# Designing a minibinder against a bacterial GatB/YqeY domain protein

The target is a bacterial GatB/YqeY domain-containing protein.

Target sequence: MAIGWRVGIRFAFVRIVSMTLKEKISQDYKEAFKAKDESRVSTLRMLNSTVKNKELEKRSKLIKSGNQEGDLDSRSALNDEEMIEVVFGEVKKRRDSINQYRQGGRPELASQEEVEAAILTAYLPRQMAEEEIRNQVLEAIKESGASGSQDLGKLMKVLMPRVKGKADGGLVNKIAKEELEK

Starting minibinder, 93 residues: QYFYIQIEIEAENKEEFKEAAELATKIAKKNFGEENVKDFVEELEELLESPDPALKIRITFPGNPEFKFPSETIYDAKTGELLYSKEREAKKQ

Modelled complex:
């Protein structure tokens, strides 16, 4: 029973909670710990550590710039976009490791990395397929007026906010170049 | 958007679950925007059509910090009474 204060009386309820991505990750970590889901605990513990390191870097930059007014702890906290960038980077690291392990004949290690990557990917927006990326590139070309490869920078300024966190930057750049050269 | 609304419903039987689901739908549409909660409502309706539905569910969907809704609320499903409310703490200066 989630509430527990009405001992001996059972009732139907609706519970509503609002939370940020960081709060969702914290909730999932605690639940994984209670459920003894060791892969999820290990993965989320590593993620929490990476987030804390990024927050320390952000805090250090605020101090060095002399921009120390207000609550440094609050100002050093990662916002949702910064959180997504951390999660995406950790997924990419694991995907690279998977490829290396498979090429090196170590599929058992690749399988372990796949589990961790799956756990982390659940926090990202749905990742775009190559066809979806290409459609976004075509729409951005139309909107930016970009023409030819010399306009790649112009195109990317319109395109990147739409695909950030949803697609690999290298793949987006490759597809953008392909479409501009047509 | 990476702000989340999580709605939990718990009931002893299908009739109580239906009452709770109707209350949750009403609260969600009123507070979180009818278009934004469309998928939540559809998922809940599918659960209600099941001949043997789960009596404890949790559905998470996108939210927005601009909604001005408490960080946690609990309602009695039969009466609609708000039993518990916790406001989101303001950041200290």
């Amino acid at each position: 029973m989630a509430i527990g204060w009405r001992v001996g009386i059972r009732f139907a309820f609706v519970r509503i909670v609002s939370m940020t991505l960081k709060e969702k990750i914290s909730q999932d970590y605690k639940e994984a710990f209670k459920a003894k889901d060791e892969s999820r605990v290990s993965t989320l513990r590593m993620l929490n550590s990476t987030v804390k390191n990024k927050e320390l870097e952000k805090r250090s930059k605020l101090i060095k710039s002399g921009n120390q007014e207000g609550d440094l702890d609050s100002r050093s906290a990662l916002n949702d976009e910064e959180m997504i960038e951390v999660v995406f980077g950790e997924v990419k690291k694991r995907r690279d490791s998977i490829n290396q392990y498979r090429q090196g004949g170590r599929p058992e290690l690749a399988s372990q990395e796949e589990v961790e990557a799956a756990i982390l990917t659940a926090y990202l927006p749905r990742q775009m397929a190559e066809e979806e990326i290409r459609n976004q590139v075509l729409e951005a070309i139309k909107e930016s007026g970009a023409s030819g490869s010399q306009d790649l920078g112009k195109l990317m300024k319109v395109l990147m906010p739409r695909v950030k966190g949803k697609a690999d930057g290298g793949l987006v750049n490759k597809i953008a170049k392909e479409e501009l050269e047509k | 958007q990476y702000f989340y609304i999580q709605i939990e419903i718990e009931a002893e039987n299908k009739e109580e679950f239906k009452e709770a689901a109707e209350l949750a739908t009403k609260i969600a549409k009123k507070n979180f925007g009818e278009e934004n909660v469309k998928d939540f409502v559809e998922e809940l309706e599918e659960l209600l059509e099941s001949p043997d539905p789960a009596l404890k569910i949790r559905i998470t969907f996108p939210g927005n910090p601009e909604f001005k809704f408490p960080s946690e609320t609990i309602y009695d499903a039969k009466t609609g009474e708000l039993l518990y409310s916790k406001e989101r703490e303001a950041k200290k200066q």

All structures and binding effects here are model predictions, so experiments might show something different.

## The binder's first strand and chain ends

Does replacing two binder residues, I7V and A11V, improve binding to the target? No, predicted binding is neither better nor worse. In the binder's first strand, Val7 rests against target Ile16 as isoleucine does, despite being a carbon smaller. In the following loop, Val11 packs against target Ala12, which alanine only grazes. The extra contact brings no evident benefit, and the starting design stays.

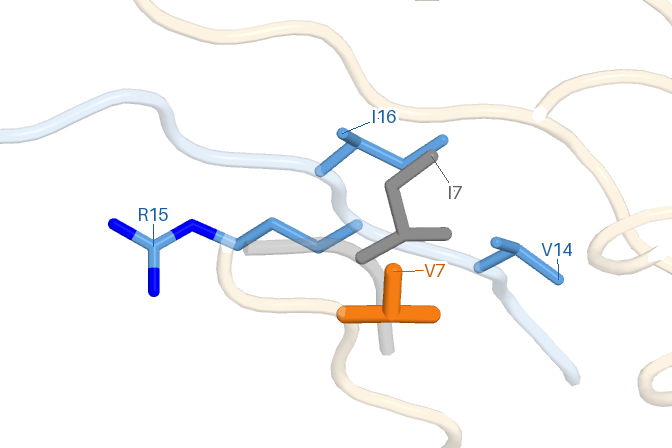
I7V beside target Val14, Arg15 and Ile16, with the old side chain in gray, the new one in orange and target residues in blue. In every panel, a dashed line is a polar contact in that particular model; the text goes by what most predictions agree on, which may be fewer bonds.

Does a variant with K91L and Q93R bind more tightly than the starting design? No, modelled binding is essentially unchanged. Both positions lie in the binder's C-terminal tail, where Lys91 only brushes target Ser74 and Gln93 has no lasting partner. Neither new side chain finds a steady contact, and neither is kept.

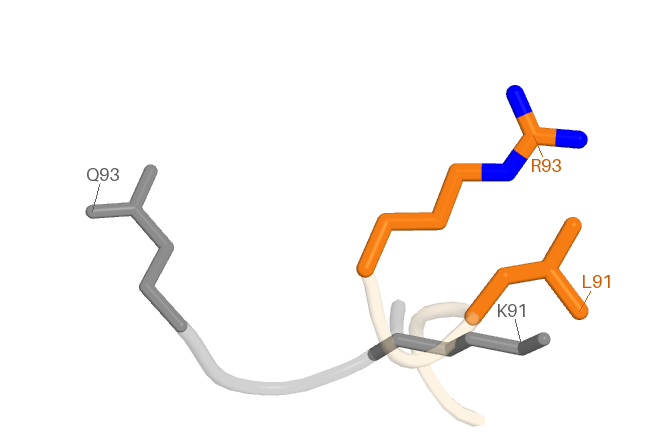
K91L and Q93R, with the old binder laid onto the new pose and no target residue close enough to draw.

Would Y4F hurt how the binder sticks to the target? No, it is actually predicted to help. Binder Tyr4, in the first strand, makes a backbone hydrogen bond with target Met19 and lies against target Leu21 and Lys24. Phenylalanine keeps all of this and also reaches target Tyr123. Nearby, binder Tyr2 trades its backbone bond with target Leu21 for hydrogen bonds to the backbone of target Tyr123 and Leu124, while binder Gln6 loses its bond to target Gln27.

The replacement removes only a hydroxyl group, which suggests that this largely greasy patch prefers a ring without a polar tip. Y4F is carried forward.

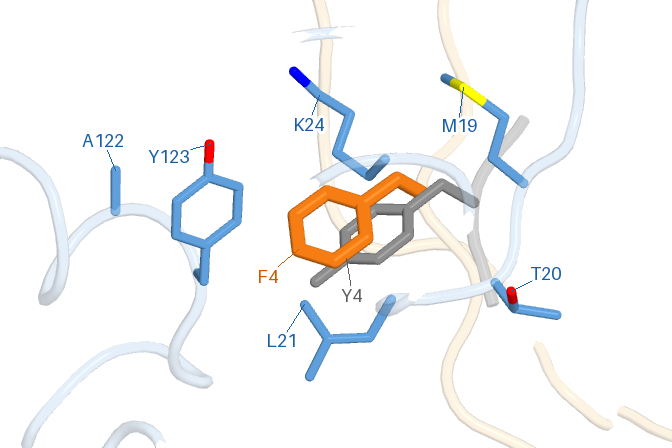
Y4F among target Met19, Leu21, Lys24 and Tyr123.

## The first strand and its neighboring loops

Are F3Q and P62I together predicted to strengthen binding? No, the variant appears comparable to the best design so far. Binder Phe3 lies against target Met19 and Thr20, whereas Gln3 hardly touches the target, and binder Tyr2 loses its bonds to target Tyr123 and Leu124. In another binder loop, Ile62 reaches target Leu124, where proline has no steady contact. Gains and losses may cancel, and the pair is set aside.

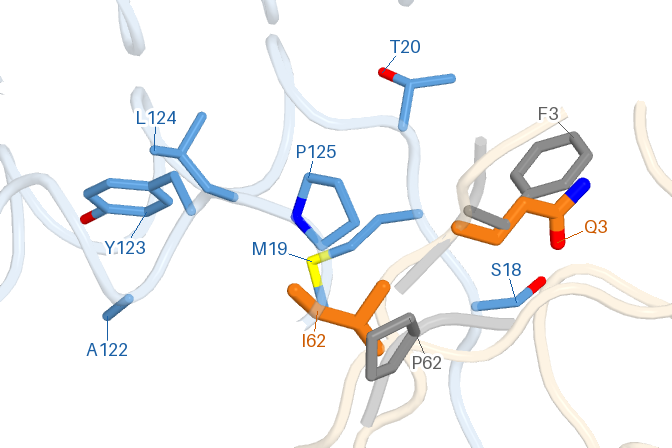
F3Q and P62I, with target Ser18 to Thr20 and Ala122 to Pro125.

Should we expect Q6E to bind less well than the best design so far? Yes, weaker binding is predicted. Like glutamine, binder Glu6 pairs with the backbone of target Val17 and sits against target Met19, so the contacts don't explain the drop. One possibility is that a charged group is costly to shield from water here without a partner. Gln6 stays.

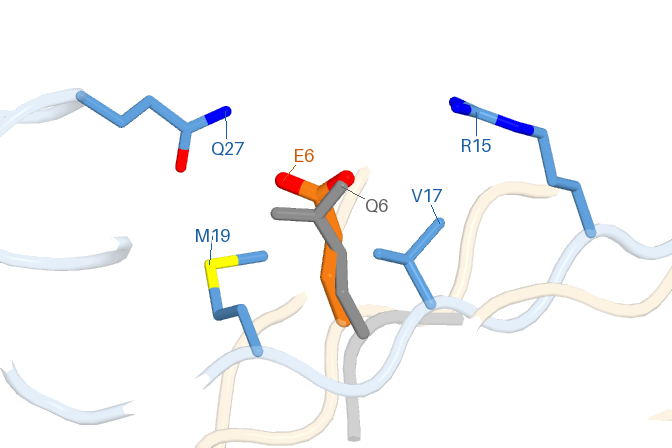
Q6E near target Arg15, Val17, Met19 and Gln27.

Does combining L48A with P62I represent an improvement? No, it is a large predicted regression. Neither Leu48, in the binder's second helix, nor binder Pro62 has a steady target contact beforehand, and the variant cannot be placed on the target reliably enough to read new ones. Either replacement might disturb the binder's own shape, but this round cannot separate them. Both are dropped.

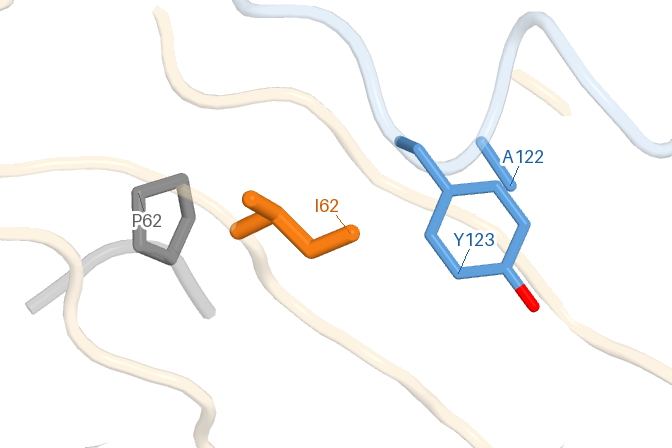
P62I with target Ala122 and Tyr123.

Does pairing Q6E with P62I give tighter binding than the best design so far? No, computed binding is far weaker. The bound arrangement is again uncertain, so we cannot tell whether binder Glu6 still meets target Val17 and Met19. The drop exceeds that of Q6E alone, which points to an added cost from P62I. The pair is discarded.

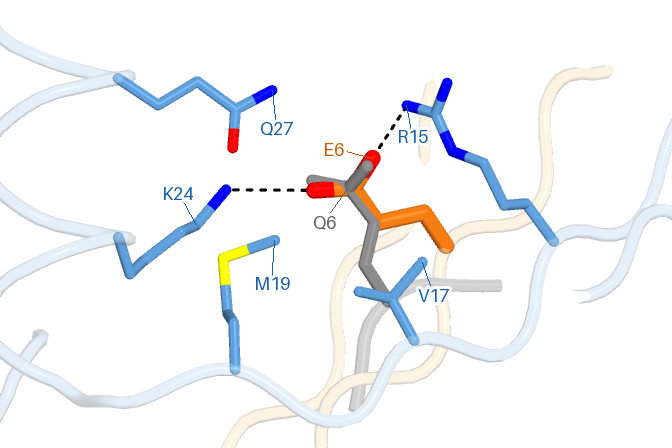
Q6E with target Arg15, Val17, Met19, Lys24 and Gln27.

Would P62I on its own hurt binding? Yes, it is predicted to hurt badly, and no trustworthy bound structure emerges. Proline restricts the backbone, so binder Pro62 may hold its loop in a useful shape without a steady target contact of its own. That cannot be the whole story, because the same replacement is tolerated alongside F3Q, for reasons the contacts leave unclear. Pro62 stays.

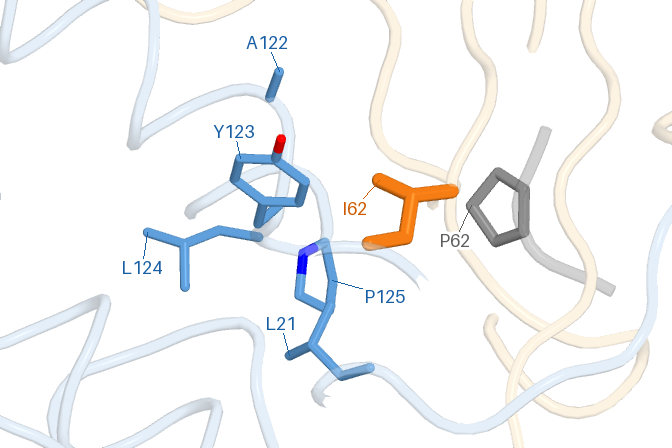
P62I with target Leu21 and Ala122 to Pro125.

## Along the target's strand and adjoining helix

Is a variant with E8R and S71N predicted to bind more strongly? No, it appears to bind more weakly. Binder Glu8 forms a salt bridge with target Arg15. Arg8 preserves the backbone pairing there but puts two positive charges side by side. In the binder's third strand, Asn71 keeps serine's backbone bond with target Ser18 and adds a hydrogen bond to that residue. Charge repulsion is a plausible cause of the loss, though the replacements are not separated and binder Tyr2 also loses contacts. Neither is kept.

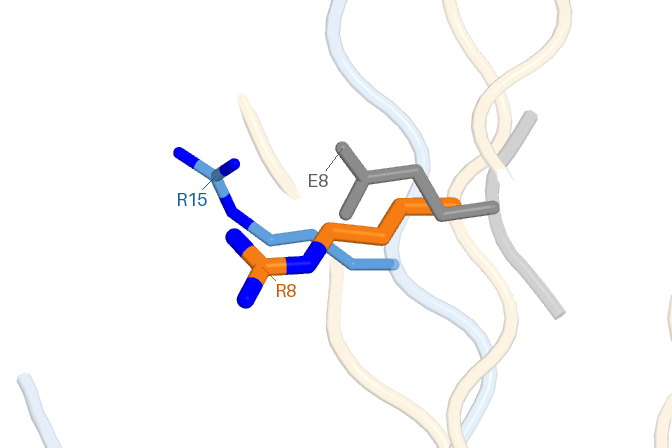
E8R beside target Arg15.

Would one anticipate weaker binding from R58H with R88H? Yes, the prediction falls below the best design so far. Arg58, in the binder's second strand, forms a salt bridge with target Glu31, and binder Arg88, in the tail, forms one with target Glu23. His58 has no lasting contact, while His88 still hydrogen-bonds to target Ser18 but loses the bridge. Histidine is shorter and mostly uncharged, so it probably serves these acidic partners poorly. Both arginines stay, though their separate contributions are unknown.

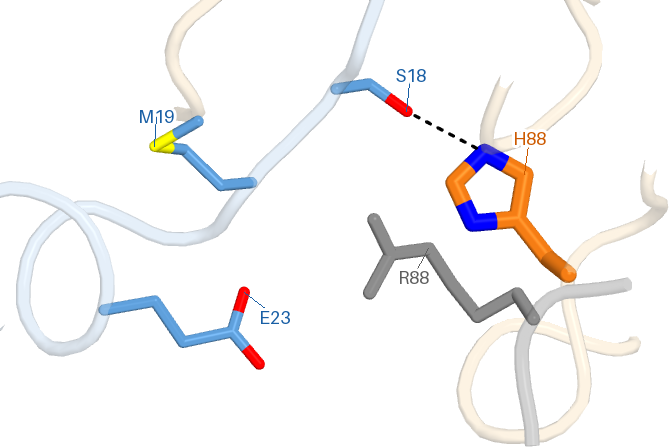
R88H near target Ser18, Met19 and Glu23.

Is F3Q alone an improvement? No, predicted binding is neither better nor worse. Binder Gln3 gives up the ring's packing against target Met19 and Thr20 for glancing contacts, and binder Tyr2 again loses its bonds to target Tyr123 and Leu124. The ring at position 3 seems dispensable, but the best design so far still carries only Y4F.

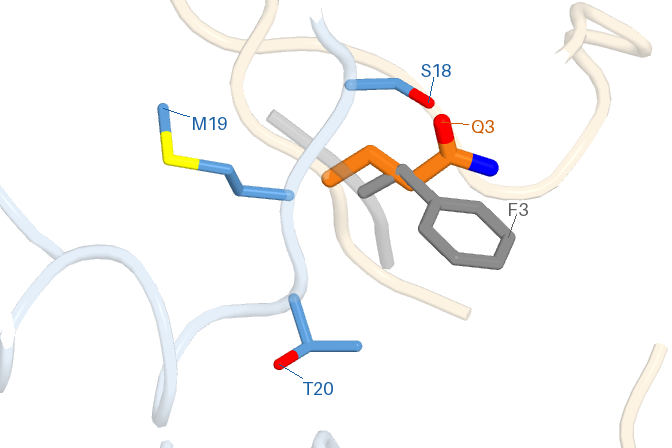
F3Q beside target Ser18, Met19 and Thr20.

Does I9V make the binder hold on more tightly? No, modelled binding is essentially unchanged. Ile9, in the binder's first strand, only skims target Phe13 and Val14, and valine skims just Phe13. There seems to be little interface here to lose by trimming a carbon. Ile9 stays.

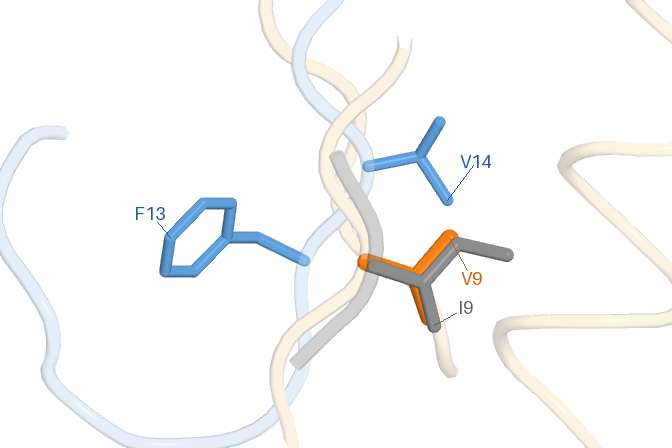
I9V near target Phe13 and Val14.

Would F3Q together with S71A hurt binding? No, the pair is predicted to help. Binder Gln3 again makes only light contact, and Ala71 retains the backbone bond with target Ser18. Around them, binder Phe69 gains a backbone hydrogen bond to target Ser18, and binder Gln6 regains its bond to target Gln27. Binder Tyr75 settles against target Ile16 as binder Phe32 leaves it.

Since F3Q alone changes little, the gain points to S71A, at least when Gln3 is present. Removing serine's hydroxyl may let the third strand fit more comfortably along the target. Both replacements join Y4F in the best design so far.

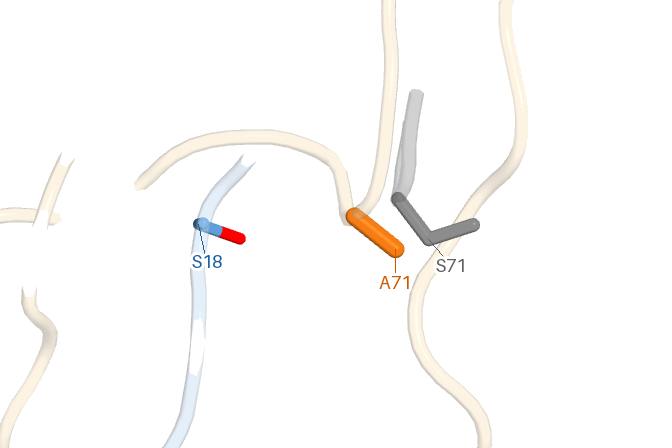
S71A beside target Ser18.

## The N-terminal patch and the paired strands

Are Q3H and A71S predicted to strengthen binding? No, the variant appears to bind far more weakly. Binder His3 looks busier than glutamine: it pairs with the backbone of target Met19, packs against target Leu21 and Pro125, and bonds to the backbone of target Tyr123. Binder Ser71 keeps its backbone bond with target Ser18, but the contacts just gained by binder Phe69 and Tyr75 disappear. Restoring serine may account for some of the loss, although histidine could contribute too. Neither is kept.

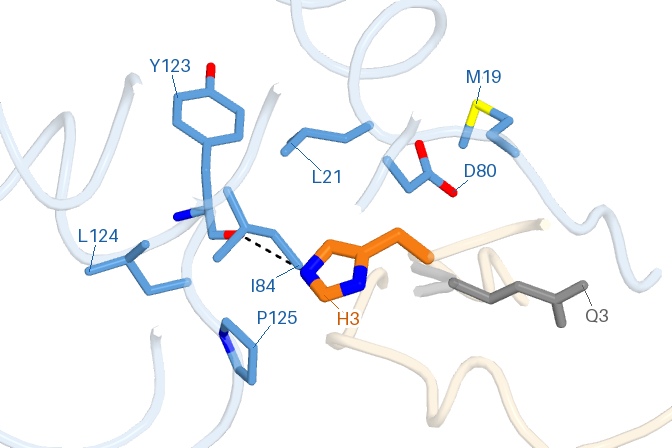
Q3H among target Met19, Leu21, Asp80, Ile84, Tyr123 and Pro125.

Should we anticipate that Y2R with E8N binds less well than the best design so far? Yes, much weaker binding is expected. Binder Tyr2 nestles against target Leu21, Asp80, Ile84 and Pro125, whereas arginine only brushes the surface, even with acidic Asp80 nearby. Binder Asn8 hydrogen-bonds to the backbone of target Arg15 but cannot replace glutamate's salt bridge. Aromatic packing and a charge pair vanish together, so either or both may be responsible. Tyr2 and Glu8 stay.

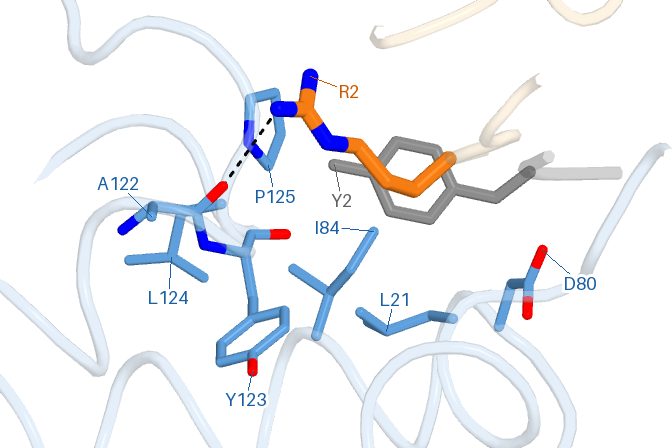
Y2R with target Leu21, Asp80, Ile84 and Ala122 to Pro125.

Do A71I and I74V improve binding? No, the prediction is about level with the best design so far. Binder Ile71 maintains the backbone bond with target Ser18, and binder Val74 touches target Phe13 and Arg15 just as isoleucine does. Position 71 apparently has room for a larger nonpolar side chain, at least in this pairing, but it gains no new contact. The design stays as it is.

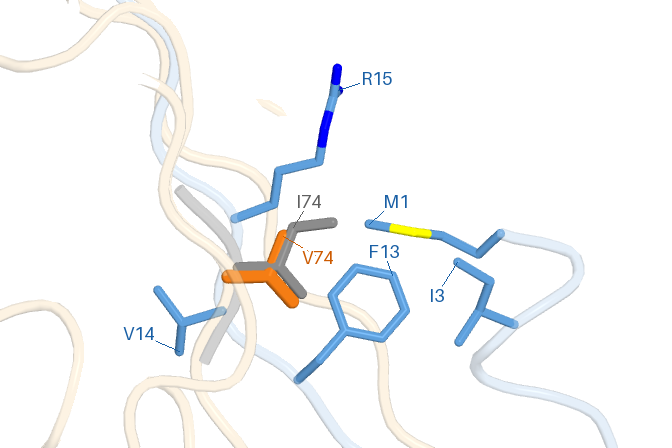
I74V near target Met1, Ile3, Phe13, Val14 and Arg15.

Does the E8D variant bind more tightly than the best design so far? No, computed binding is far weaker. Binder Asp8 keeps both the backbone bond and the salt bridge with target Arg15, so its own contacts don't explain the loss. Elsewhere, binder Arg58 now lies close to target Arg15, and binder Tyr2 and Phe69 lose hydrogen bonds to target Tyr123 and Ser18, respectively. Aspartate is a carbon shorter than glutamate, and maintaining the bridge may draw the target's arginine into a less favorable position. Glu8 stays.

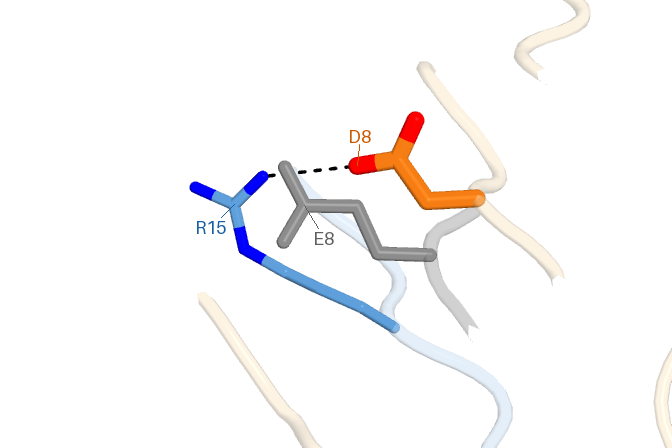
E8D beside target Arg15.

Would F4Y with A71S hurt how the binder sticks? Yes, it is predicted to hurt a great deal. Binder Tyr4 still meets target Met19, Leu21 and Lys24 but loses phenylalanine's contact with target Tyr123. Binder Ser71 holds its backbone bond, while binder Phe69 loses its bond to target Ser18 and binder Tyr75 parts from target Ile16. This round does not divide the cost between the restored hydroxyls, but it agrees with the earlier gains on removing them. Phe4 and Ala71 stay.

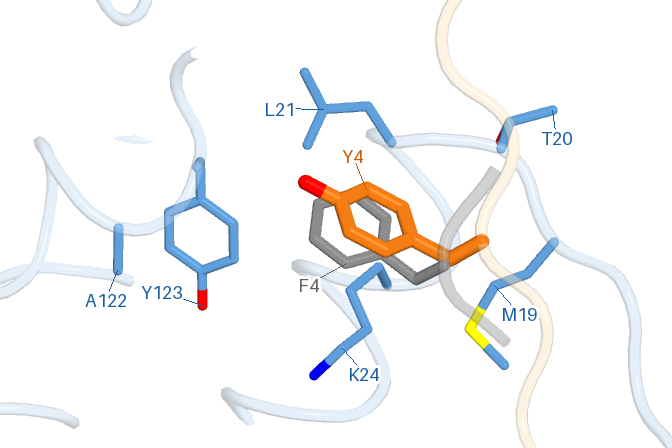
F4Y among target Met19, Leu21, Lys24 and Tyr123.

## The whole interface

The best design overall carries F3Q, Y4F and S71A. It is predicted to bind far better than the starting design, and its interface is modelled with confidence.

Final sequence: QYQFIQIEIEAENKEEFKEAAELATKIAKKNFGEENVKDFVEELEELLESPDPALKIRITFPGNPEFKFPAETIYDAKTGELLYSKEREAKKQ

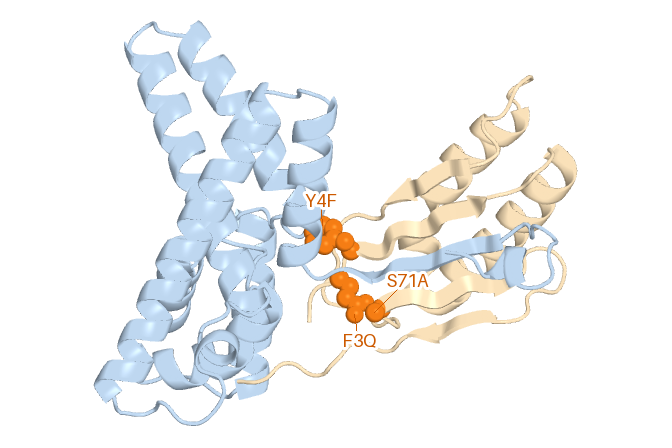
The final complex, with the target in pale blue, the binder in pale orange and side chains that differ from the start as orange spheres.

The predictions favor a binder that pairs backbone to backbone with both edges of the target's strand from Phe13 to Met19. Binder positions 4, 6, 8 and 10 line one edge, and 71, 73 and 75 line the other. Nonpolar binder residues, including Ile7, Leu23, Ile27 and Tyr75, cover target Val14 and Ile16.

At the patch around target Leu21 and Tyr123, the favored binder has Tyr2 and Phe4, with phenylalanine preferred to tyrosine at position 4. Binder position 71 does better with alanine than serine and appears to tolerate isoleucine. Position 6 favors neutral glutamine over glutamate, while position 8 favors glutamate opposite target Arg15, where length seems to matter as well as charge. Binder Arg58 and Arg88, facing target Glu31 and Glu23, fare better than a pair of histidines.

The predictions are largely indifferent to glutamine in place of binder Phe3, to the valines tried at positions 7, 9, 11 and 74, and to the replacements at the tip of the tail. They argue against restoring the hydroxyls at positions 4 and 71, shortening Glu8 or giving up the charge pairs. They also favor leaving binder Pro62 in place, even though it makes no steady contact with the target.